The target is a CheY-like response regulator receiver domain protein from Aureimonas.

Target sequence: MRILIVEDDALIAMDLEDIVQARTGAECLLAATVDQALAHVSQGVDFALLDVNLRPAGATSQPIAERLQAIGVRFAFVTANPDQIPANMRSVPHVQKPFHHSEIEKALPRTSGGNGGLPRYAKPEAGAWATSPRHQA

Starting nanobody, numbered sequentially along its chain: QVQLVESGGGVVQPGRSLRLSCAASGFPVSDYSMGWYRQAPGKQRELVAYISKGGGRTRYADSVKGRFTISRDNSKNTMYLQMNSLKPEDTAVYYCARIDGGYSGSIYWGQGTQVTVSS

Structure prediction before any mutation:
């Protein structure tokens, strides 16, 4: 499973990646811009978490959201201001910033194979650069 | 009040090591994902190391992989950056940072500690 995370702040994007990996074991695709996000969508994604506002000022994730809707990919917004979600997308789930990890977990797709409880431990923390444990968790 | 205080910076020769500390107050370090950023003169601030809430996952910029290790000690409420095999290009002000629940631009920053690597 491939989950797109669209967030222009690197620390916040990494935090979201950690939540998604721990909950789903999915391959995470990170994008800070609309163009990076659309490139990932073209390669195939199963779900997305979208910030509403991106850099530069005035840029939004709306083109990404429209593309995902057009191809039938489900997504949720992660935003500081839900009133900024386009009116025609208000039925899309959202998580308001600031958030607890559990709020992100509830917004993620529920896989029927959630008992794919593969070991999350590959190595101690120091082994993070020696292996790619994301798909093994 | 949330506060982050960095220490451990200094001037060192290439190939030497430093350990930076980030003493946190106003929150438990175990409850938040945190990181180390650095800013070299004339450059943008960049994330160099990340540690997840609970400490189970770490990430590193390619430029520091294998040389830097992020960790924390929850009993001391302190995050660390062990910097080995230091190079002149590691010269920067290093900032510890805590996420503020994902609001764009809402990161708590320390005041920074200078690291200078020169012969």
């Amino acid at each position: 499973m491939r989950i797109l995370i669209v967030e222009d702040d690197a620390l916040i994007a990494m935090d979201l990646e950690d939540i998604v990996q721990a909950r789903t074991g999915a391959e995470c695709l990170l994008a800070a811009t609309v163009d990076q996000a659309l490139a990932h969508v073209s390669q195939g994604v199963d779900f997305a978490l979208l910030d509403v506002n991106l850099r530069p000022a005035g840029a939004t994730s709306q083109p990404i959201a429209e593309r995902l809707q057009a191809i039938g990919v489900r997504f949720a917004f992660v935003t500081a201001n839900p009133d900024q979600i386009p009116a025609n997308m208000r039925s899309v789930p959202h998580v308001q910033k600031p958030f607890h990890h559990s709020e992100i977990e509830k917004a993620l797709p529920r896989t029927s194979g959630g008992n794919g409880g593969l070991p999350r431990y590959a190595k101690p923390e120091a082994g993070a650069w020696a292996t790619s444990p994301r798909h093994q968790a | 009040q949330v506060q982050l205080v960095e220490s451990g910076g200094g001037v060192v020769q290439p190939g030497r090591s430093l350990r930076l500390s980030c003493a946190a107050s106003g929150f438990p370090v175990s409850d938040y994902s945190m990181g180390w950023y650095r800013q070299a003169p004339g450059k943008q601030r960049e994330l160099v190391a990340y540690i997840s809430k609970g400490g189970g996952r770490t990430r590193y910029a390619d430029s520091v992989k294998g040389r830097f290790t992020i960790s924390r000690d929850n009993s001391k409420n302190t995050m660390y950056l062990q910097m080995n095999s230091l190079k002149p290009e590691d010269t920067a002000v290093y900032y510890c940072a805590r996420i503020d629940g994902g609001y764009s631009g809402s990161i708590y920053w320390g005041q920074g500690t200078q690291v200078t690597v020169s012969s």

All structures and binding effects described here are computed predictions, not measurements.

Are the binder mutations Lys53Arg, Gly55Asn and Asp100Asn a help, a hindrance or neither? Only Lys53, in CDR2, reaches the target, grazing its His101.

A predicted help, so this mutant becomes the working design. The pose shifts, with Arg53 brushing target Asp15 and His101, and Asn100 brushing target Pro98. Such faint contacts single out no mutation.

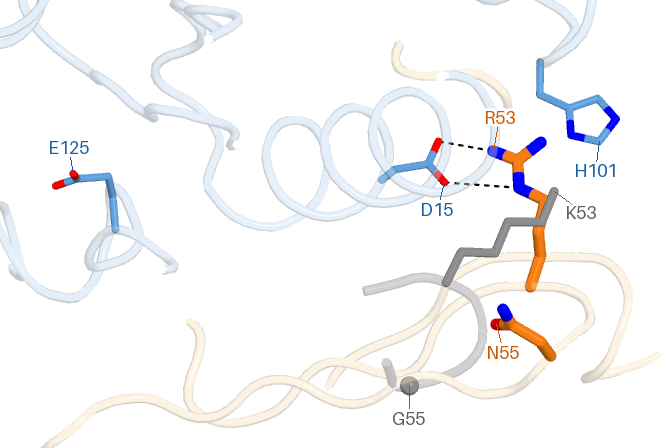
Lys53Arg and Gly55Asn (old side chains gray, new orange) with target Asp15, His101 and Glu125 (blue). Here and below, any dashes link polar atoms that lie close in one sampled model; the text goes by what most predictions agree on, which may be fewer bonds.

Could Arg98Leu and Ser104Trp in CDR3 give a tighter hold? Arg98 skims target Leu11, and Ser104 skims target Asp9 and Ile12.

No, the predicted hold is looser, and both are dropped. Trp104 rests against target Pro98, while Leu98 has no lasting contact. Either could be responsible.

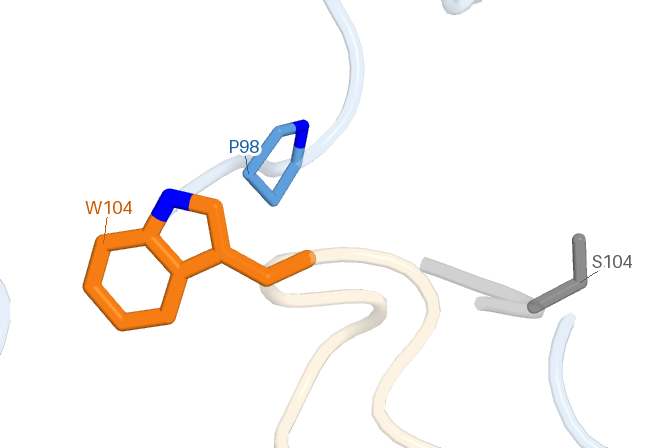
Ser104Trp with target Pro98, the old binder overlaid on the new pose.

Relative to the working design, is Met34Val tighter or looser? This CDR1 methionine just grazes target Leu11.

Tighter, by prediction, and Val34 is kept. It grazes the same leucine, so its contacts do not explain the gain.

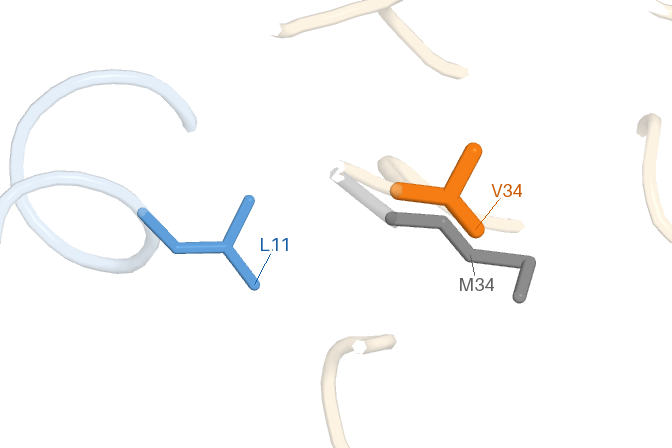
Met34Val with target Leu11.

What is the verdict on Arg57Tyr, Ala97Asp and Ser104Pro? Arg57 salt-bridges target Asp18 and hydrogen-bonds to Gln21, Ala97 brushes target Leu11, and Ser104 hydrogen-bonds to target Asp15 and the Phe99 backbone.

A large predicted hindrance, and all are discarded. No reliable pose emerges. The lost salt bridge, a charge beside leucine or proline's backbone constraints could each contribute.

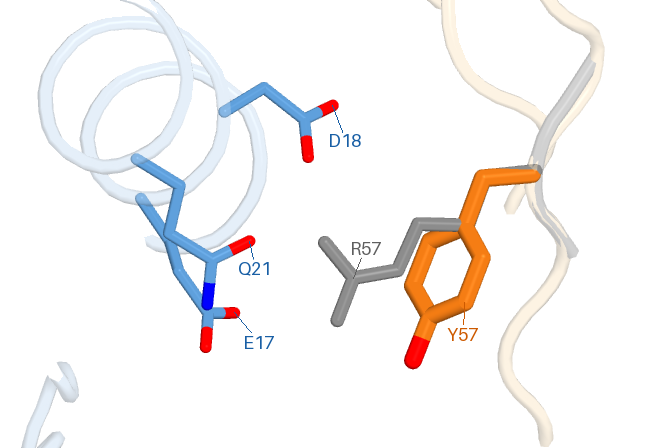
Arg57Tyr overlaid on the earlier pose, with target Glu17, Asp18 and Gln21.

Could Gly54Ile, at a CDR2 position with no stable target contact, tighten the hold?

No, the modelled hold is far looser, and Gly54 stays. The pose shifts, Ile54 lies against target Asp18 and Ile19, and binder Ser52 hydrogen-bonds to that aspartate. These added contacts leave the loss unexplained.

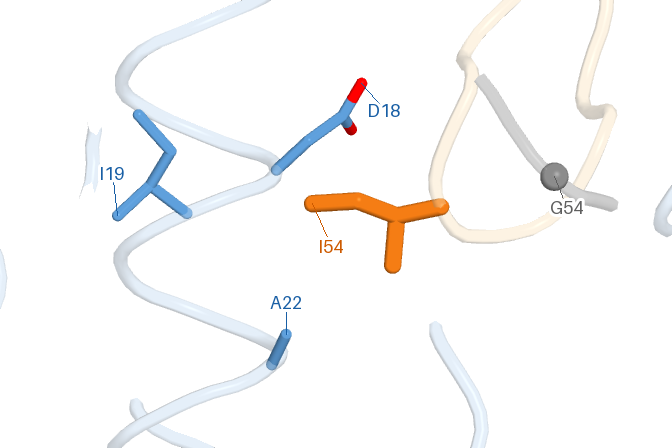
Gly54Ile with target Asp18, Ile19 and Ala22, the old binder overlaid on the new pose.

Is the mutant carrying Arg53Asn and Gly105Lys tighter or looser? Arg53 now salt-bridges target Asp15 and hydrogen-bonds to His101, while Gly105 skims target Ile12, Lys97, Pro98 and Phe99.

Far looser in the prediction, and neither is kept. The pose is uncertain. Asparagine cannot form the salt bridge, and lysine may crowd the site or repel target Lys97.

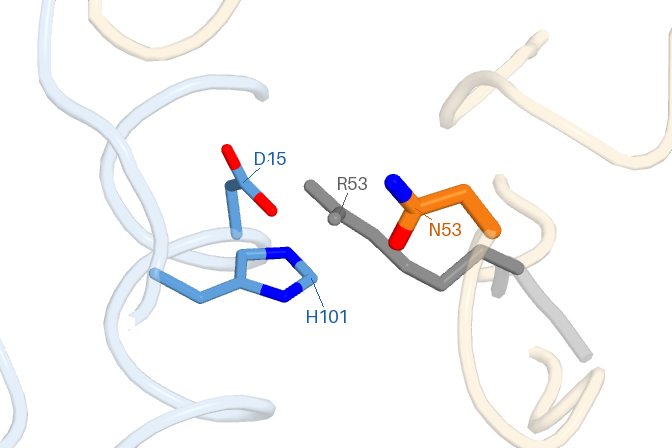
Arg53Asn with target Asp15 and His101.

Do Gly102Ala and Tyr103Met in CDR3 help or hinder? Gly102 brushes target Phe99, His100 and His101, and Tyr103 sits against target Pro98, Phe99 and His100.

They greatly hinder predicted binding and are dropped. Met103 retains tyrosine's partners, and Ala102 gains packing against target His100 and a backbone hydrogen bond to His101. However, binder Ser33, Tyr37 and Leu47 lose interactions with target Asp15, Asp9 and Ala10, respectively, which may outweigh the gains in CDR3.

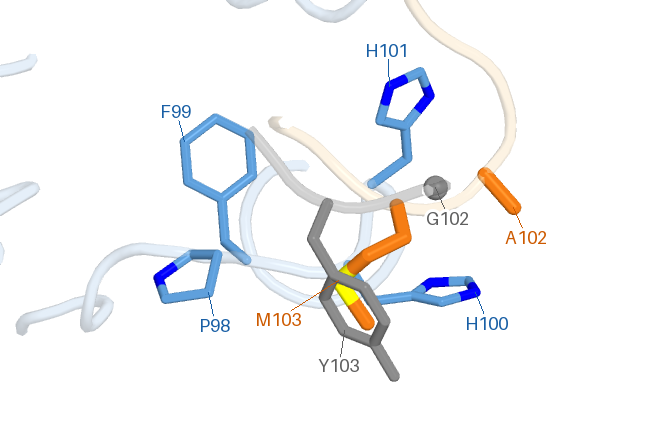
Gly102Ala and Tyr103Met with target Pro98, Phe99, His100 and His101.

Could Ser104Gly strengthen the grip? The serine hydrogen-bonds to target Asp15 and meets target Phe99 through both packing and a backbone hydrogen bond.

No, the computed grip is weaker, so Ser104 remains. Only the backbone bond survives, suggesting that glycine gives up side-chain contacts without compensation.

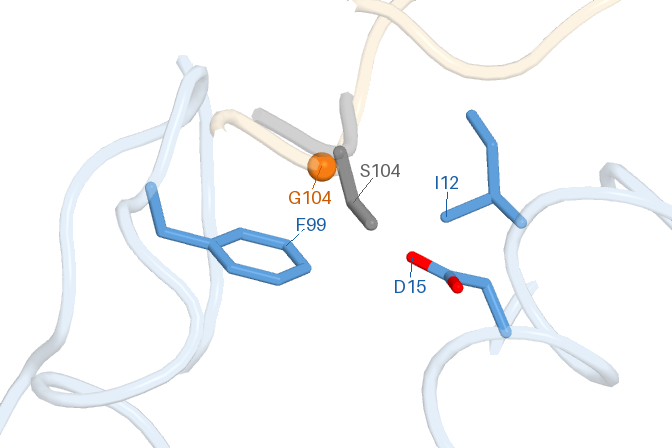
Ser104Gly with target Ile12, Asp15 and Phe99.

Compared with the working design, is Arg53Glu plus Ser106Gly tighter or looser? Arg53 engages target Asp15 and His101, and Ser106 lightly touches target Ile12 and Pro98.

Much looser, as modelled, and both are set aside. There is no dependable pose, but glutamate would plausibly repel target Asp15, and glycine may slacken CDR3.

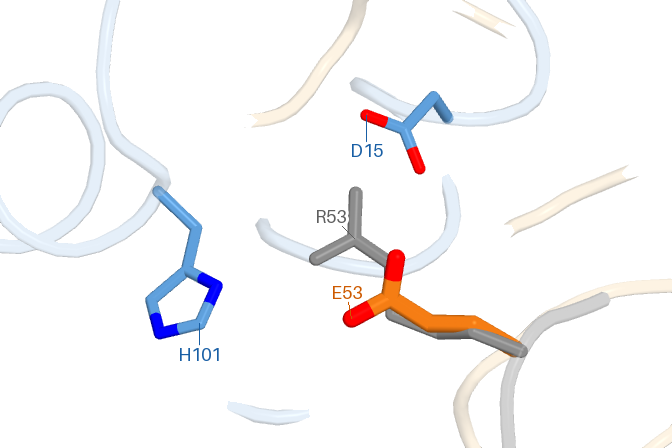
Arg53Glu overlaid on the earlier pose, with target Asp15 and His101.

Are Val29Phe, Val34Met and Arg53Tyr a help or a hindrance? Val29 has no regular partner, Val34 grazes target Leu11, and Arg53 bonds with target Asp15 and His101.

A major predicted hindrance, so none is retained. Tyr53 holds target His101 but lacks the salt bridge. The shifted pose adds bonds to target Phe99 and His100 while shedding contacts with Asp9, Ala10 and Met14, apparently a poor exchange.

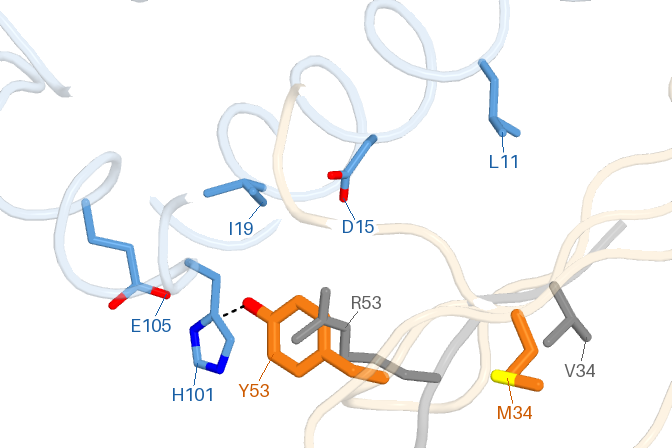
Arg53Tyr and Val34Met with target Leu11, Asp15, Ile19 and His101.

Could Arg57Asn and Arg59Val give a firmer hold? Arg57 bonds with target Asp18 and Gln21, while Arg59 leans on target Met14 and salt-bridges Glu17 and Asp18.

No, a far looser hold is expected, and both arginines stay. No trustworthy pose is found. Removing two positive charges opposite an acidic helix is a likely cause.

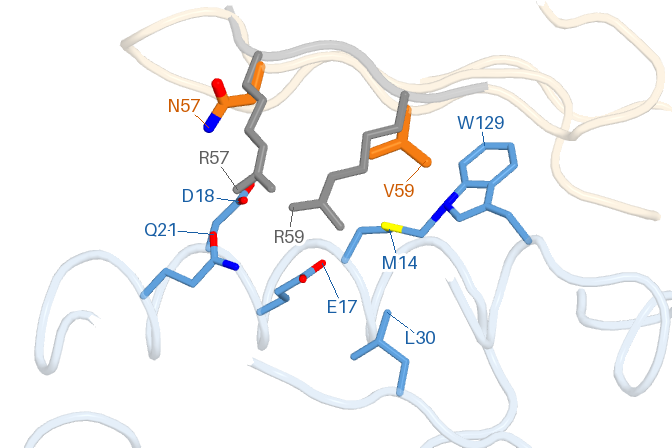
Arg57Asn and Arg59Val overlaid on the earlier pose, with target Met14, Glu17, Asp18 and Gln21.

Is Gly54Ile with Ser104Asp tighter or looser than the working design? Gly54 has no steady partner, and Ser104 bonds with target Asp15 and Phe99.

Tighter, by prediction, and both carry forward. In a shifted pose, Ile54 nestles against target Asp18, Ile19 and His101, while Asp104 only skims target Ala80 and Lys97. Binder Tyr50 and Ser52 gain hydrogen bonds to the acidic helix as CDR3 loses some packing. Since Gly54Ile alone fares badly, Ser104Asp makes the difference here, perhaps by freeing CDR3 to allow a pose that suits isoleucine.

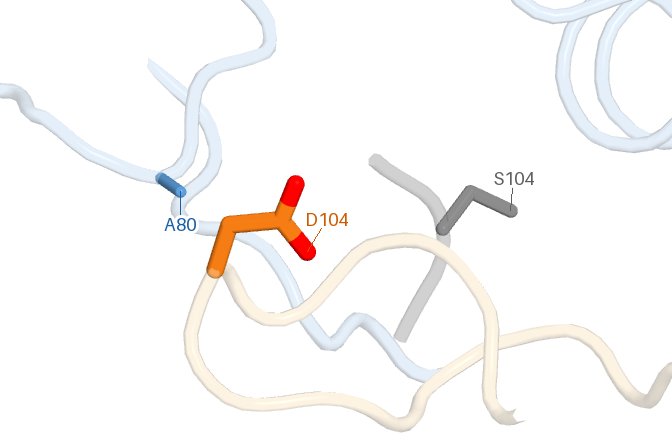
Ser104Asp with target Ala80, the old binder overlaid on the new pose.

What is the verdict on Pro28Thr and Val34Met in CDR1? Pro28 makes no sustained contact, and Val34 brushes target Leu11.

A predicted help, and both join the working design. The pose shifts, but neither position changes partners, leaving the cause unclear. Valine was favored earlier, so either Thr28 supplies the gain or the preference at position 34 depends on context.

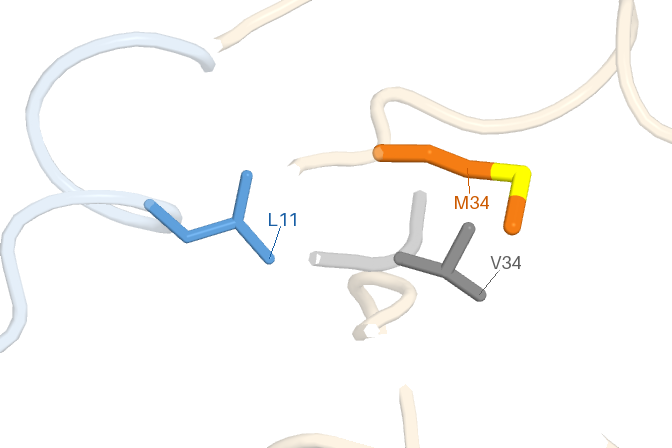
Val34Met with target Leu11.

Could Tyr50His and Arg57Glu tighten the hold? Tyr50 covers target Leu11, Met14 and Asp18, hydrogen-bonding to Asp18 and the backbones of Met14 and Asp15. Arg57 bonds with target Gln21.

No, the computed hold loosens, and both are dropped. The pose moves, and His50 still meets target Leu11 and Met14 but lacks the hydrogen bonds. Glu57 sits near the like charge of target Asp18. Both effects probably cost something.

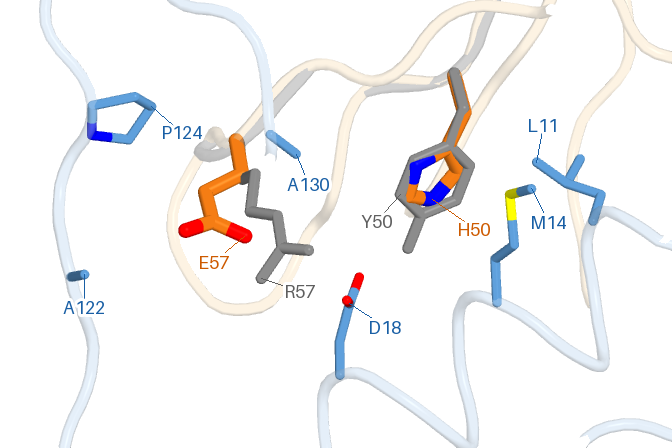
Tyr50His and Arg57Glu with target Leu11, Met14 and Asp18, the old binder overlaid on the new pose.

Is the mutant with Asp31Glu, Arg59Gly and Ile107Tyr tighter or looser? Asp31 has no stable contact, Arg59 engages target Met14, Glu17 and Asp18, and Ile107 fits against target Asp9, Leu11 and Ile12.

Far looser, as predicted, and none is kept. The pose is unresolved, but glycine forfeits the salt bridges, and tyrosine may be too bulky for isoleucine's place.

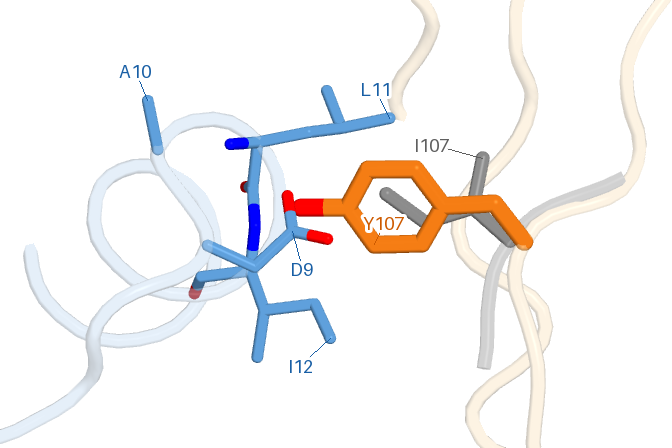
Ile107Tyr overlaid on the earlier pose, with target Asp9, Ala10, Leu11 and Ile12.

Do Arg53Gly and Ala97Trp help or hinder? Arg53 salt-bridges target Asp15, and Ala97 grazes target Leu11.

They hinder predicted binding severely and are discarded. No convincing pose remains, possibly because the salt bridge is gone or tryptophan crowds the base of CDR3.

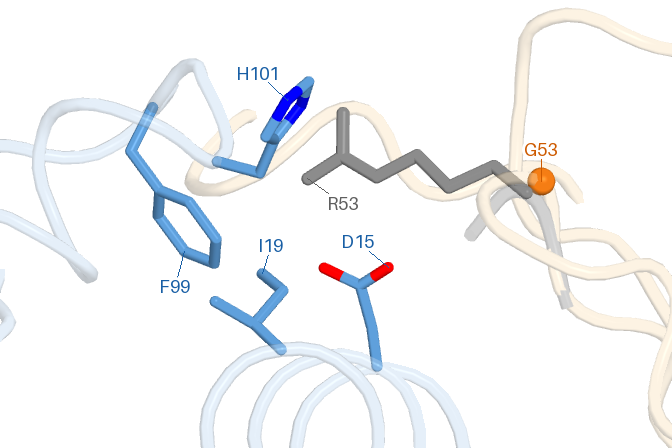
Arg53Gly overlaid on the earlier pose, with target Asp15, Ile19, Phe99 and His101.

Which design comes out best?

The one carrying Pro28Thr, Lys53Arg, Gly54Ile, Gly55Asn, Asp100Asn and Ser104Asp. It is predicted to bind far better than the start, with a confidently modelled interface.

Final sequence: QVQLVESGGGVVQPGRSLRLSCAASGFTVSDYSMGWYRQAPGKQRELVAYISRINGRTRYADSVKGRFTISRDNSKNTMYLQMNSLKPEDTAVYYCARINGGYDGSIYWGQGTQVTVSS

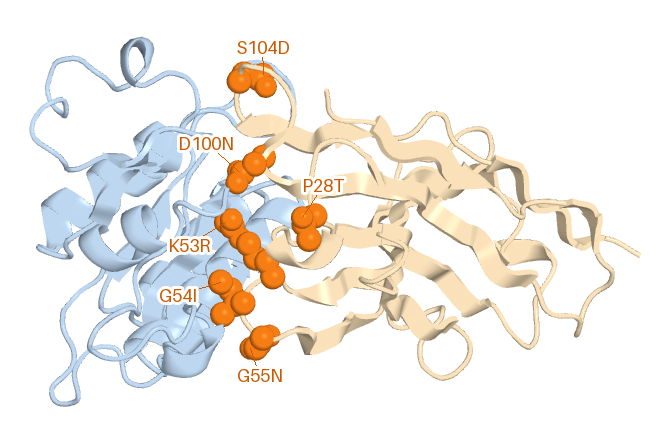
The final complex, with the target pale blue, the binder pale orange and side chains that differ from the start as orange spheres.

What does this target want from a binder?

The predictions favor positive charges and hydrogen-bond donors facing its acidic helix. Binder Arg53 pairs with target Asp15, Arg59 with target Glu17 and Asp18, and Arg57 with target Gln21, supported by the hydroxyls of binder Ser33, Tyr37, Tyr50 and Ser52. Those aromatic rings, with aliphatic Leu47, Ile99 and Ile107, cover the target's hydrophobic Ala10, Leu11, Ile12 and Met14. Binder Asn100 holds the target's Pro98 and Phe99 loop, while Ile54 is favored alongside Asp104 but not alone.

The predictions disfavor mutants that remove the CDR2 arginines, place acids opposite the helix, or trade helix contacts for contacts around target Phe99, though each of these lessons rests on mutations made in combination.